Interviewer: The target is a YcgL domain-containing protein from Pseudomonadota, with this sequence: MSNAYIYVFTPKEFSQQDVADFLDQTEGIDNWFYSMPNSMFIVGTVPARTLSRLLKERFGEHRHLITIISKKARAGWLPKEHWNLIPSEDA

The starting nanobody, numbered sequentially along its chain, is: DVQLVESGGGVVQPGGSLRLSCVASGYPVSSLSMGWYRQAPGKEREKVAHISISGSTYYADSAKGRFTISRDESKNTVYLQMNSLRPEDTAAYYCRAKDYYYGLPYWGQGTLVTVSS

Predicted complex (target, then binder):
Amino acid sequence: MSNAYIYVFTPKEFSQQDVADFLDQTEGIDNWFYSMPNSMFIVGTVPARTLSRLLKERFGEHRHLITIISKKARAGWLPKEHWNLIPSEDA
Amino acid sequence: DVQLVESGGGVVQPGGSLRLSCVASGYPVSSLSMGWYRQAPGKEREKVAHISISGSTYYADSAKGRFTISRDESKNTVYLQMNSLRPEDTAAYYCRAKDYYYGLPYWGQGTLVTVSS
Repeated sequence: MSNAYIYVFTPKEFSQQDVADFLDQTEGIDNWFYSMPNSMFIVGTVPARTLSRLLKERFGEHRHLITIISKKARAGWLPKEHWNLIPSEDA
Repeated sequence: DVQLVESGGGVVQPGGSLRLSCVASGYPVSSLSMGWYRQAPGKEREKVAHISISGSTYYADSAKGRFTISRDESKNTVYLQMNSLRPEDTAAYYCRAKDYYYGLPYWGQGTLVTVSS
């Protein structure tokens, strides 16, 4: 079952691009993208708890949150192309 | 805009080899996150191999030791060398690129690989 998450983090000695490079090498990640600083959208089958642990292992302890993006209760102002990358209710 | 054209698919016997090519235009491959995916009939598309902008590579367990991803910046091309092919490798193979500005994906049209005796 694939989920869409938002990962928000305190940048330490790594960037969104460093996270992207790591996710490209991570099993269970279907997609990633970002639209805002210090955050990533992550789509995949990896549970949130596991993803949090993997990010901590790779980048060290840092303040962060990973939460599922609701398929119904969500709102925002993003480019259409970015919205289209977030799975809908039908997924 | 990134445009991707795959080639190199075909029919081979078990144990054979193929090299898939993905020619990119619109951006240098050195500025793209590039990967190969495949989709067998009735199955979901799955990641097979990936090469990041830094040159780090990833292989799915099913491909490790048999497949090699590489890029040739002078030809703006990413390759997938597939050795020791098995019938289970039969699928449509797709090249995917993502820019590192937002991570928006671009897909090629696919190339068919059939492994059968």

Designer: Every structure and binding outcome here is a computed prediction, not a measurement.

Interviewer: Which direction does affinity move with P105F, in the nanobody's CDR3?

Designer: Downward, in the prediction. P105 rests against the target's helical L85, and the phenylalanine variant has no reliable docked structure. A larger hydrophobic group might seem to suit leucine, but proline's compact shape or its restraint on the loop may matter more. The starting design remains the parent.

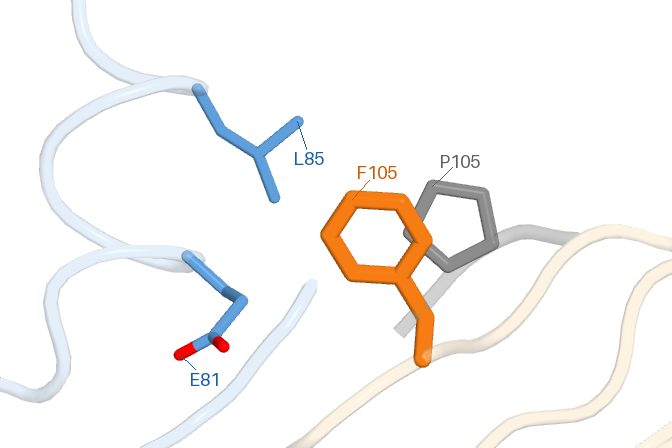
P105F near the target's E81 and L85, with the old side chain gray, the new one orange and target residues blue. The close-ups each come from a single predicted structure, whose polar contacts are dashed; the text counts only contacts that most of the models share.

Interviewer: Say I introduce L104A, next door. What happens to binding?

Designer: Predicted binding decreases. L104 lies against the target's H82, and with alanine the nanobody cannot be placed confidently. A lone methyl group probably falls short of the histidine ring.

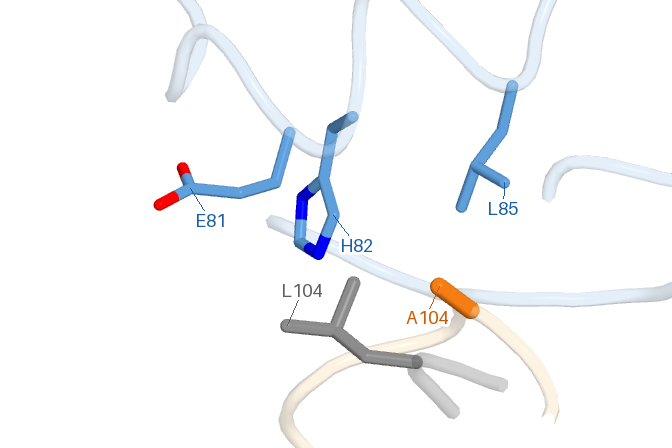
L104A with the target's E81, H82 and L85.

Interviewer: Is binding preserved, improved or reduced following L104P?

Designer: Reduced, as modelled, and again without a trustworthy pose. Proline offers more carbon than alanine, but curls it back onto the backbone. Both results suggest that this position needs leucine's reach toward the target's H82.

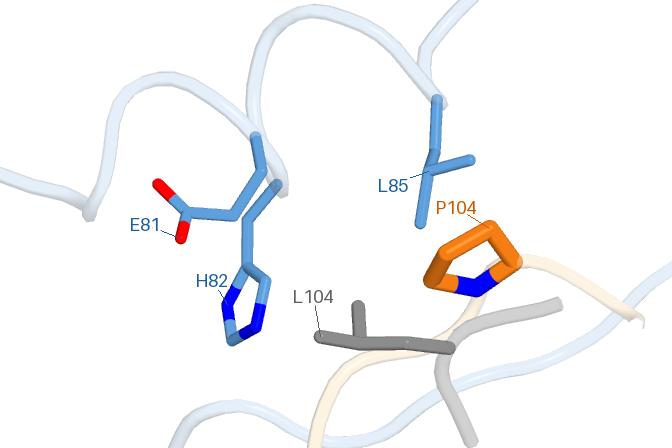
L104P with the target's E81, H82 and L85.

Interviewer: What does Y100R, also in CDR3, do to the strength of the complex?

Designer: It is predicted to weaken it. Y100 leans on the target's Q17 and A20, hydrogen-bonds to D24, and uses its backbone to bond to Y34. Arginine could in principle pair with D24, but no dependable complex emerges. I suspect it cannot replace the flat ring against that helix.

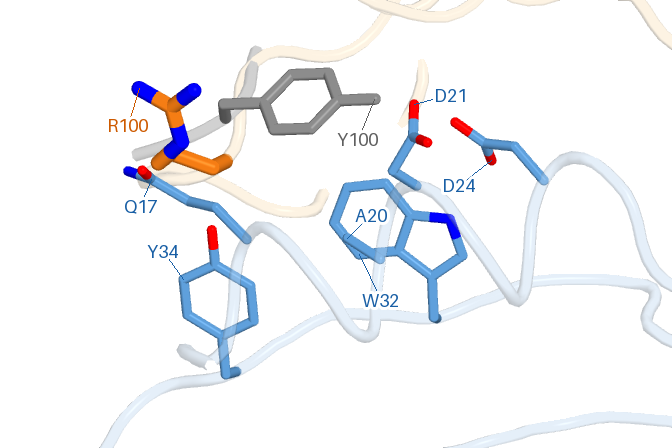
Y100R laid onto the earlier design's pose, with the target's Q17, A20, D21, D24, W32 and Y34.

Interviewer: Hypothetically, would Y102R make this a worse binder or a better one?

Designer: Worse, by the prediction. In CDR3, Y102 forms a backbone-to-backbone hydrogen bond with the target's Y34 while its side chain covers S35 and H82. The arginine variant's placement is too uncertain to interpret, though a flexible, charged chain seems a poor substitute on those largely uncharged residues.

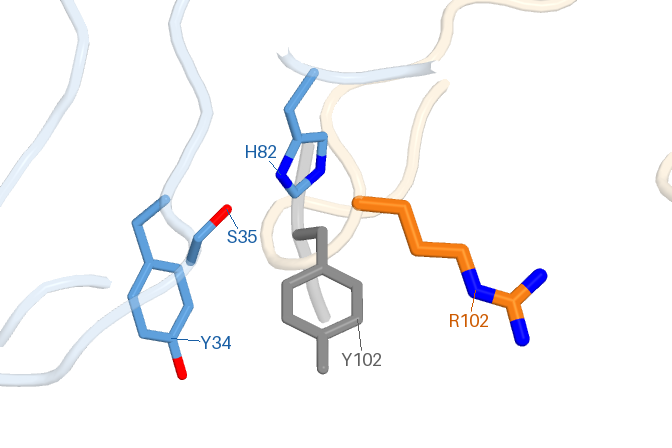
Y102R with the target's Y34, S35 and H82.

Interviewer: Is binding better after I53R, in CDR2, or not?

Designer: Predicted to be better, yes. Isoleucine only grazes the target's D21, whereas arginine forms a salt bridge with it. The nanobody's S52 and S54 give up their hydrogen bonds to D21, but its Y100 gains one, and its R96 reaches the target's D30 backbone. Positive charge plausibly suits this acidic helix. This variant becomes the parent.

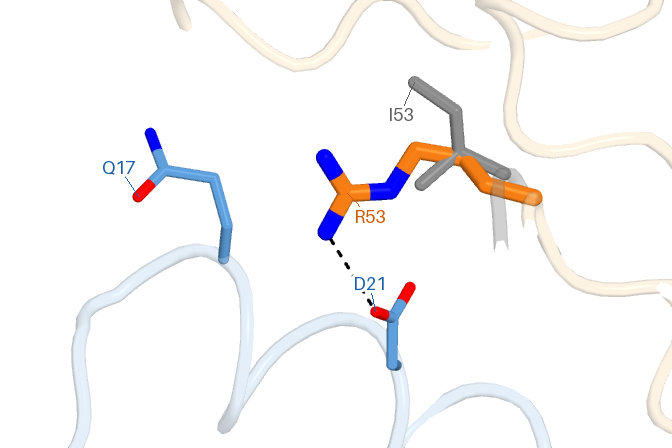
I53R with the target's Q17 and D21.

Interviewer: Which way does affinity go with H50K, also in CDR2?

Designer: Computed affinity goes down. H50 touches and hydrogen-bonds to the target's D24; lysine keeps touching it and makes a salt bridge. However, the nanobody's K47 and R96 lose their bonds to the target's backbone at D24 and D30, respectively. The new charge pair may not repay that rearrangement.

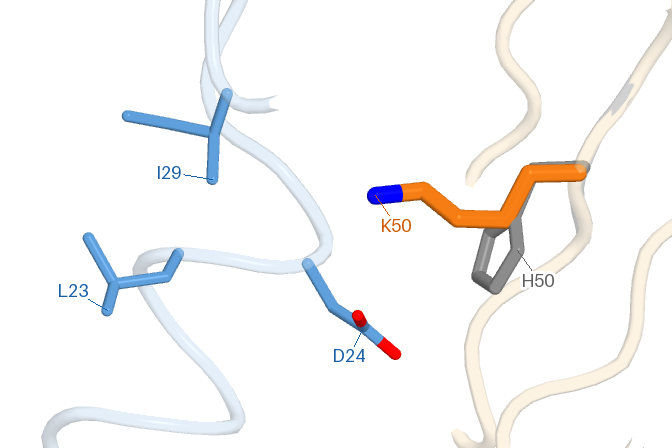
H50K, with the old binder laid onto the new pose, beside the target's L23, D24 and I29.

Interviewer: If I put Y58V into the same loop, what happens to binding?

Designer: Predicted binding stays put. Tyrosine sits against the target's Q25 and hydrogen-bonds to E27, and valine keeps only the Q25 contact. New contacts nearby, including the nanobody's S56 against Q25, may compensate. The E27 bond looks dispensable, but with no overall gain the parent keeps Y58.

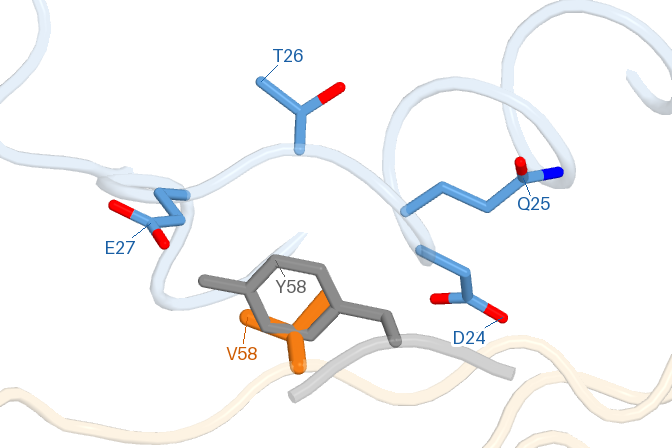
Y58V with the target's D24, Q25, T26 and E27.

Interviewer: Does Y102Q leave binding preserved, improved or reduced?

Designer: Reduced, in the model. Glutamine retains the backbone bond to the target's Y34 and still meets H82, but loses S35. The narrower amide apparently cannot cover both residues as tyrosine does.

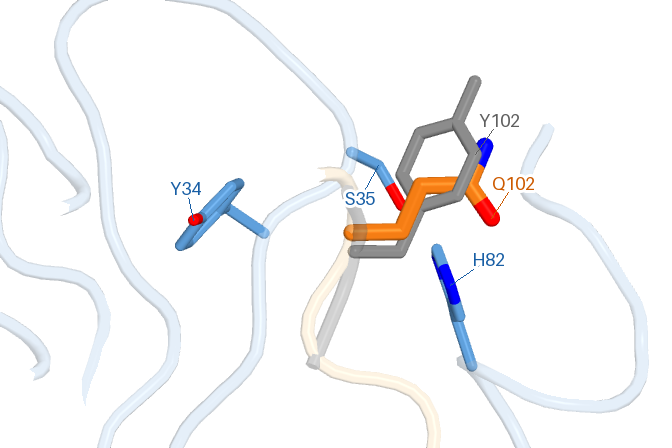
Y102Q with the target's Y34, S35 and H82.

Interviewer: What does H50R do to the strength of the complex?

Designer: It strengthens the modelled complex. Like histidine, arginine lies against the target's D24, but it hydrogen-bonds to the backbone of D24, T26 and I29. The nanobody's framework K47 also gains a salt bridge to the target's D30, and its S52 regains D21. Since lysine scores a predicted loss here, charge alone is an unlikely explanation; arginine's broad guanidinium group can donate to several carbonyls at once. The parent now carries I53R and H50R.

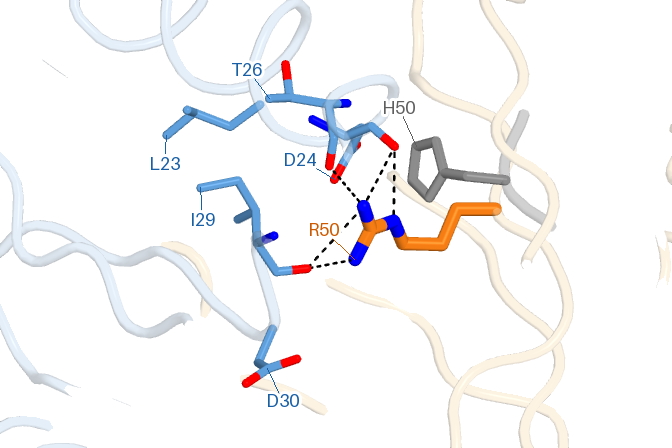
H50R with the target's L23, D24, T26, I29 and D30.

Interviewer: Would R53V make the nanobody better or worse at binding?

Designer: Worse, the prediction says. In this parent R53 only brushes the target's Q17 and D21, and valine likewise skims D21, so the direct contacts explain little. The nanobody's S56 loses its hydrogen bond to the target's Q25, and arginine's longer-range attraction to the acidic helix may also be missed.

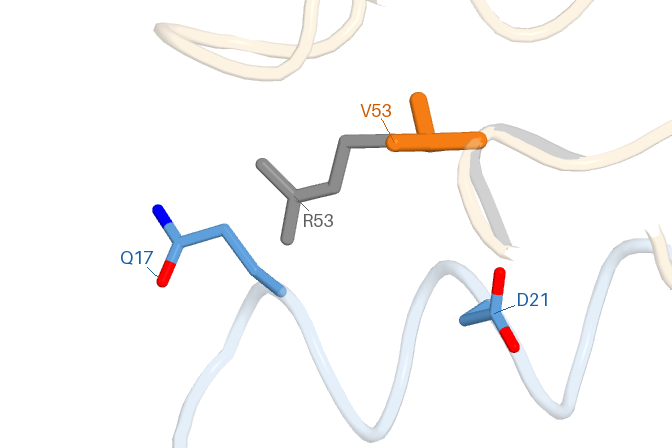
R53V with the target's Q17 and D21.

Interviewer: And after K98Q, in CDR3, is binding better or not?

Designer: Not better; it is computed to be worse. Both side chains hydrogen-bond to the target's N31 and the W32 backbone, and both lie against W32. Elsewhere, the nanobody's K47 loses its salt bridge with the target's D30, and its R50 trades packing and a backbone bond at D24 for a salt bridge. That shift, or the lost positive charge, could be responsible.

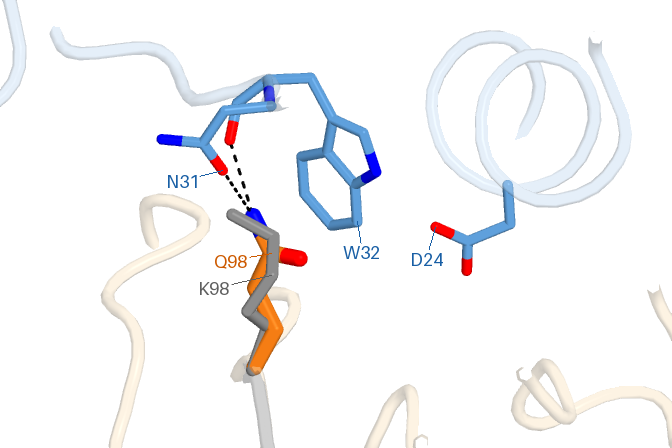
K98Q with the target's D24, N31 and W32.

Interviewer: In which direction does Y101K move the affinity?

Designer: Nowhere; predicted affinity is about level. Tyrosine and lysine alike hardly reach the target's Y34, so this CDR3 side chain seems peripheral. Two CDR2 hydrogen bonds, to the target's D21 and Q25, disappear without evident cost. The parent is unchanged.

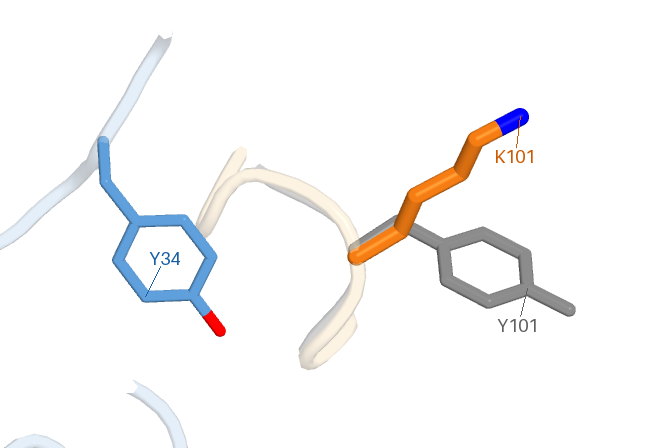
Y101K with the target's Y34.

Interviewer: Suppose I introduce Y100I. What happens to binding?

Designer: Predicted binding falls sharply. In this parent, Y100 nestles against the target's Q17, A20 and W32, hydrogen-bonds to D24, and bonds through its backbone to Q17 and Y34. Isoleucine keeps only the Y34 bond, and the nanobody's S52 and S54 lose their bonds to the target's D21. Hydrophobicity alone seems insufficient where a ring with a polar tip fits.

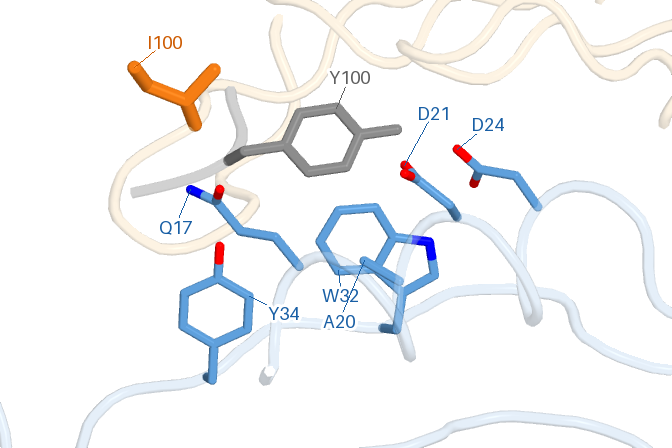
Y100I with the target's Q17, A20, D21, D24, W32 and Y34.

Interviewer: Following S56T, in CDR2, is binding preserved, improved or reduced?

Designer: Reduced, according to the prediction. Serine both touches and hydrogen-bonds to the target's Q25, while threonine only touches it. The nanobody's S52 loses its hold on the target's D21, although R53 gains a salt bridge there. The extra methyl may crowd the loop or alter its bend.

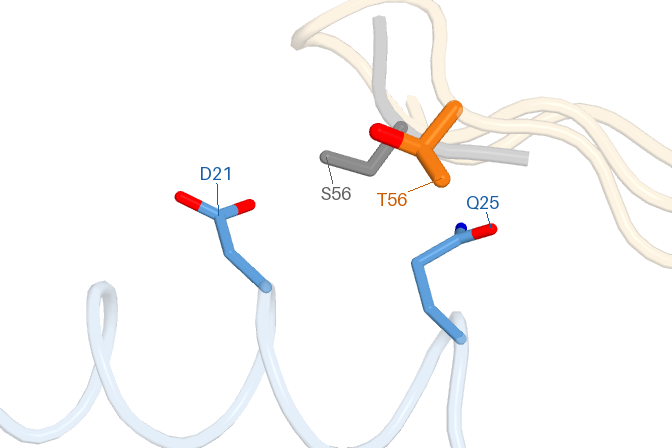
S56T with the target's D21 and Q25.

Interviewer: How does Y102V affect the strength of the complex?

Designer: It greatly weakens the predicted complex. Like glutamine, valine keeps the target's Y34 backbone bond and H82 contact but loses S35. Farther away, the nanobody's R50 releases the target's T26, and its S52 releases D21. R50 and R53 form new salt bridges, yet these apparently cannot make up for the missing ring.

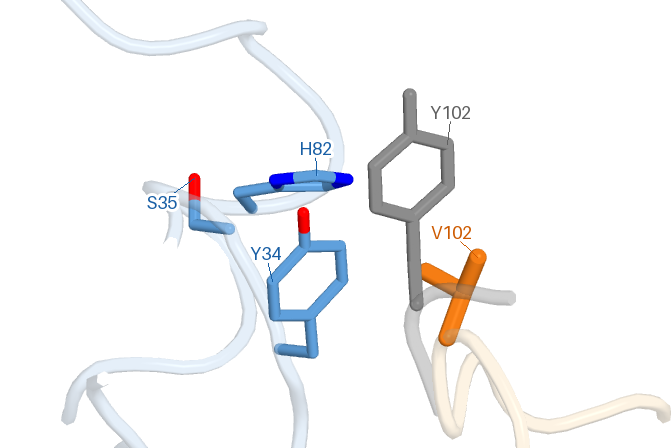
Y102V with the target's Y34, S35 and H82.

Interviewer: Hypothetically, is the binder better or worse with R53L?

Designer: Worse, as computed. Where arginine makes only glancing contact, leucine gains a hydrogen bond from its backbone to the target's D21. But the nanobody's S56 and Y100 lose bonds to the target's Q25 and Q17, respectively. Isoleucine, valine and leucine all trail arginine here, which suggests its charge helps even without a close salt bridge.

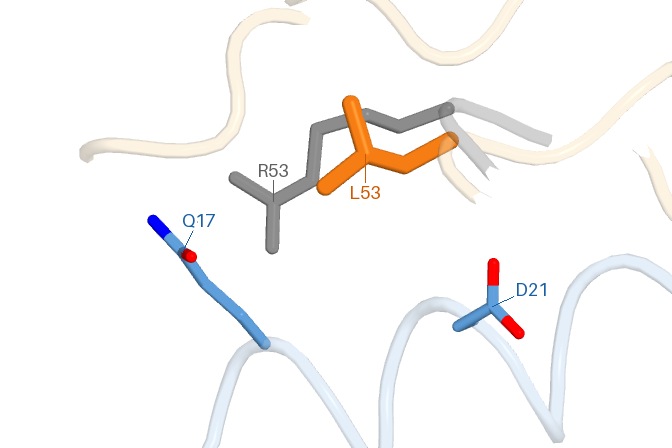
R53L with the target's Q17 and D21.

Interviewer: Is binding better after S56G, or not?

Designer: Better, yes, in the prediction. Glycine gives up serine's hydrogen bond and most of its contact with the target's Q25, and nothing is gained elsewhere, so contacts don't account for it. Given the threonine result, less bulk or a freer backbone may let CDR2 settle more comfortably. S56G joins the parent.

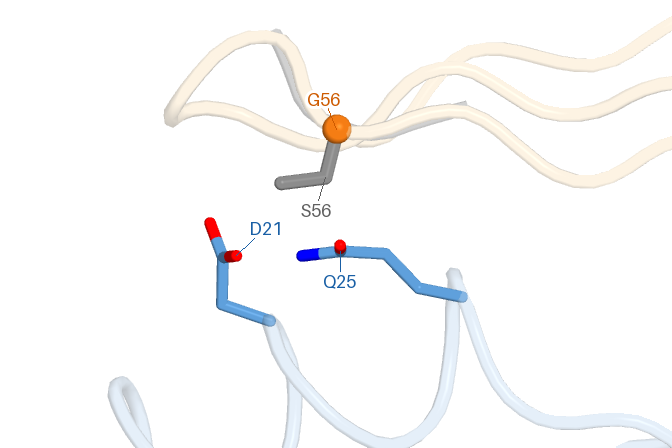
S56G with the target's D21 and Q25.

Interviewer: Which direction does affinity move with S33T, in CDR1?

Designer: Steeply downward, as modelled. Threonine keeps serine's hydrogen bond to the target's D24 and adds contact with D24 and W32. However, the nanobody's Y100 loses its contact with the target's A20 and its bond to D24, and its S52 comes away from D24. The added methyl probably wedges into space those neighbours need, so S33 stays.

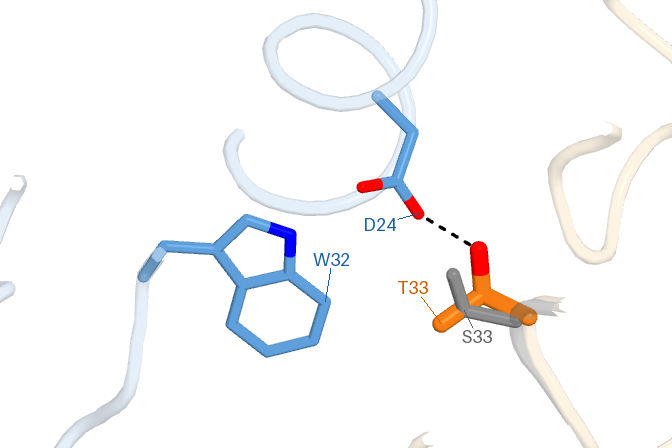
S33T with the target's D24 and W32.

Interviewer: Which design comes out best overall?

Designer: The one carrying I53R, H50R and S56G. It is predicted to bind far better than the starting nanobody, with moderate confidence in the interface. Its sequence is: DVQLVESGGGVVQPGGSLRLSCVASGYPVSSLSMGWYRQAPGKEREKVARISRSGGTYYADSAKGRFTISRDESKNTVYLQMNSLRPEDTAAYYCRAKDYYYGLPYWGQGTLVTVSS

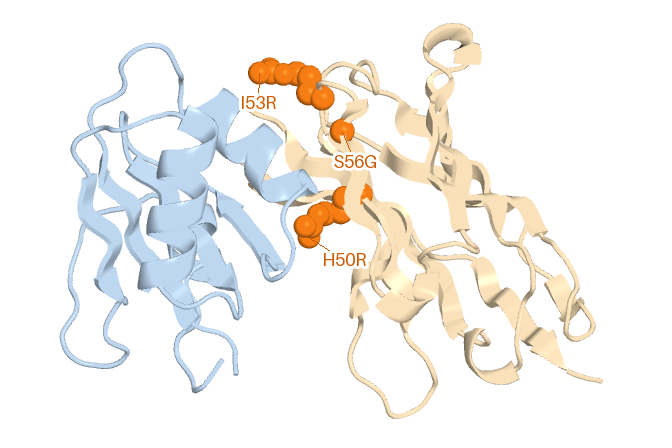
The whole final complex, with the target pale blue, the binder pale orange and side chains that differ from the start as orange spheres.

Interviewer: What does this target want from a binder?

Designer: The predictions favor two tyrosines in CDR3: Y100 against the target's Q17, A20, D24 and W32, and Y102 across its S35 and H82. Around them, they favor keeping the nanobody's K98 by the target's N31 and W32, L104 on H82, and P105 on L85.

Along the target's acidic stretch from D21 to D30, they favor arginine at binder position 50, bonding to several backbone carbonyls, and another at 53 near D21. The nanobody's S52, S54 and K47 add polar contacts there, though none is varied. Small residues do best at two binder positions, serine at 33 and glycine at 56, while 58 and 101 each tolerate a substitution.

The predictions argue against replacing the tyrosines at 100 and 102, shortening L104, enlarging P105, removing the charge at 53 or 98, and putting threonine at 33 or 56. Nor do they reward every new salt bridge, since several variants gain one, lose neighbouring contacts and are expected to bind more weakly.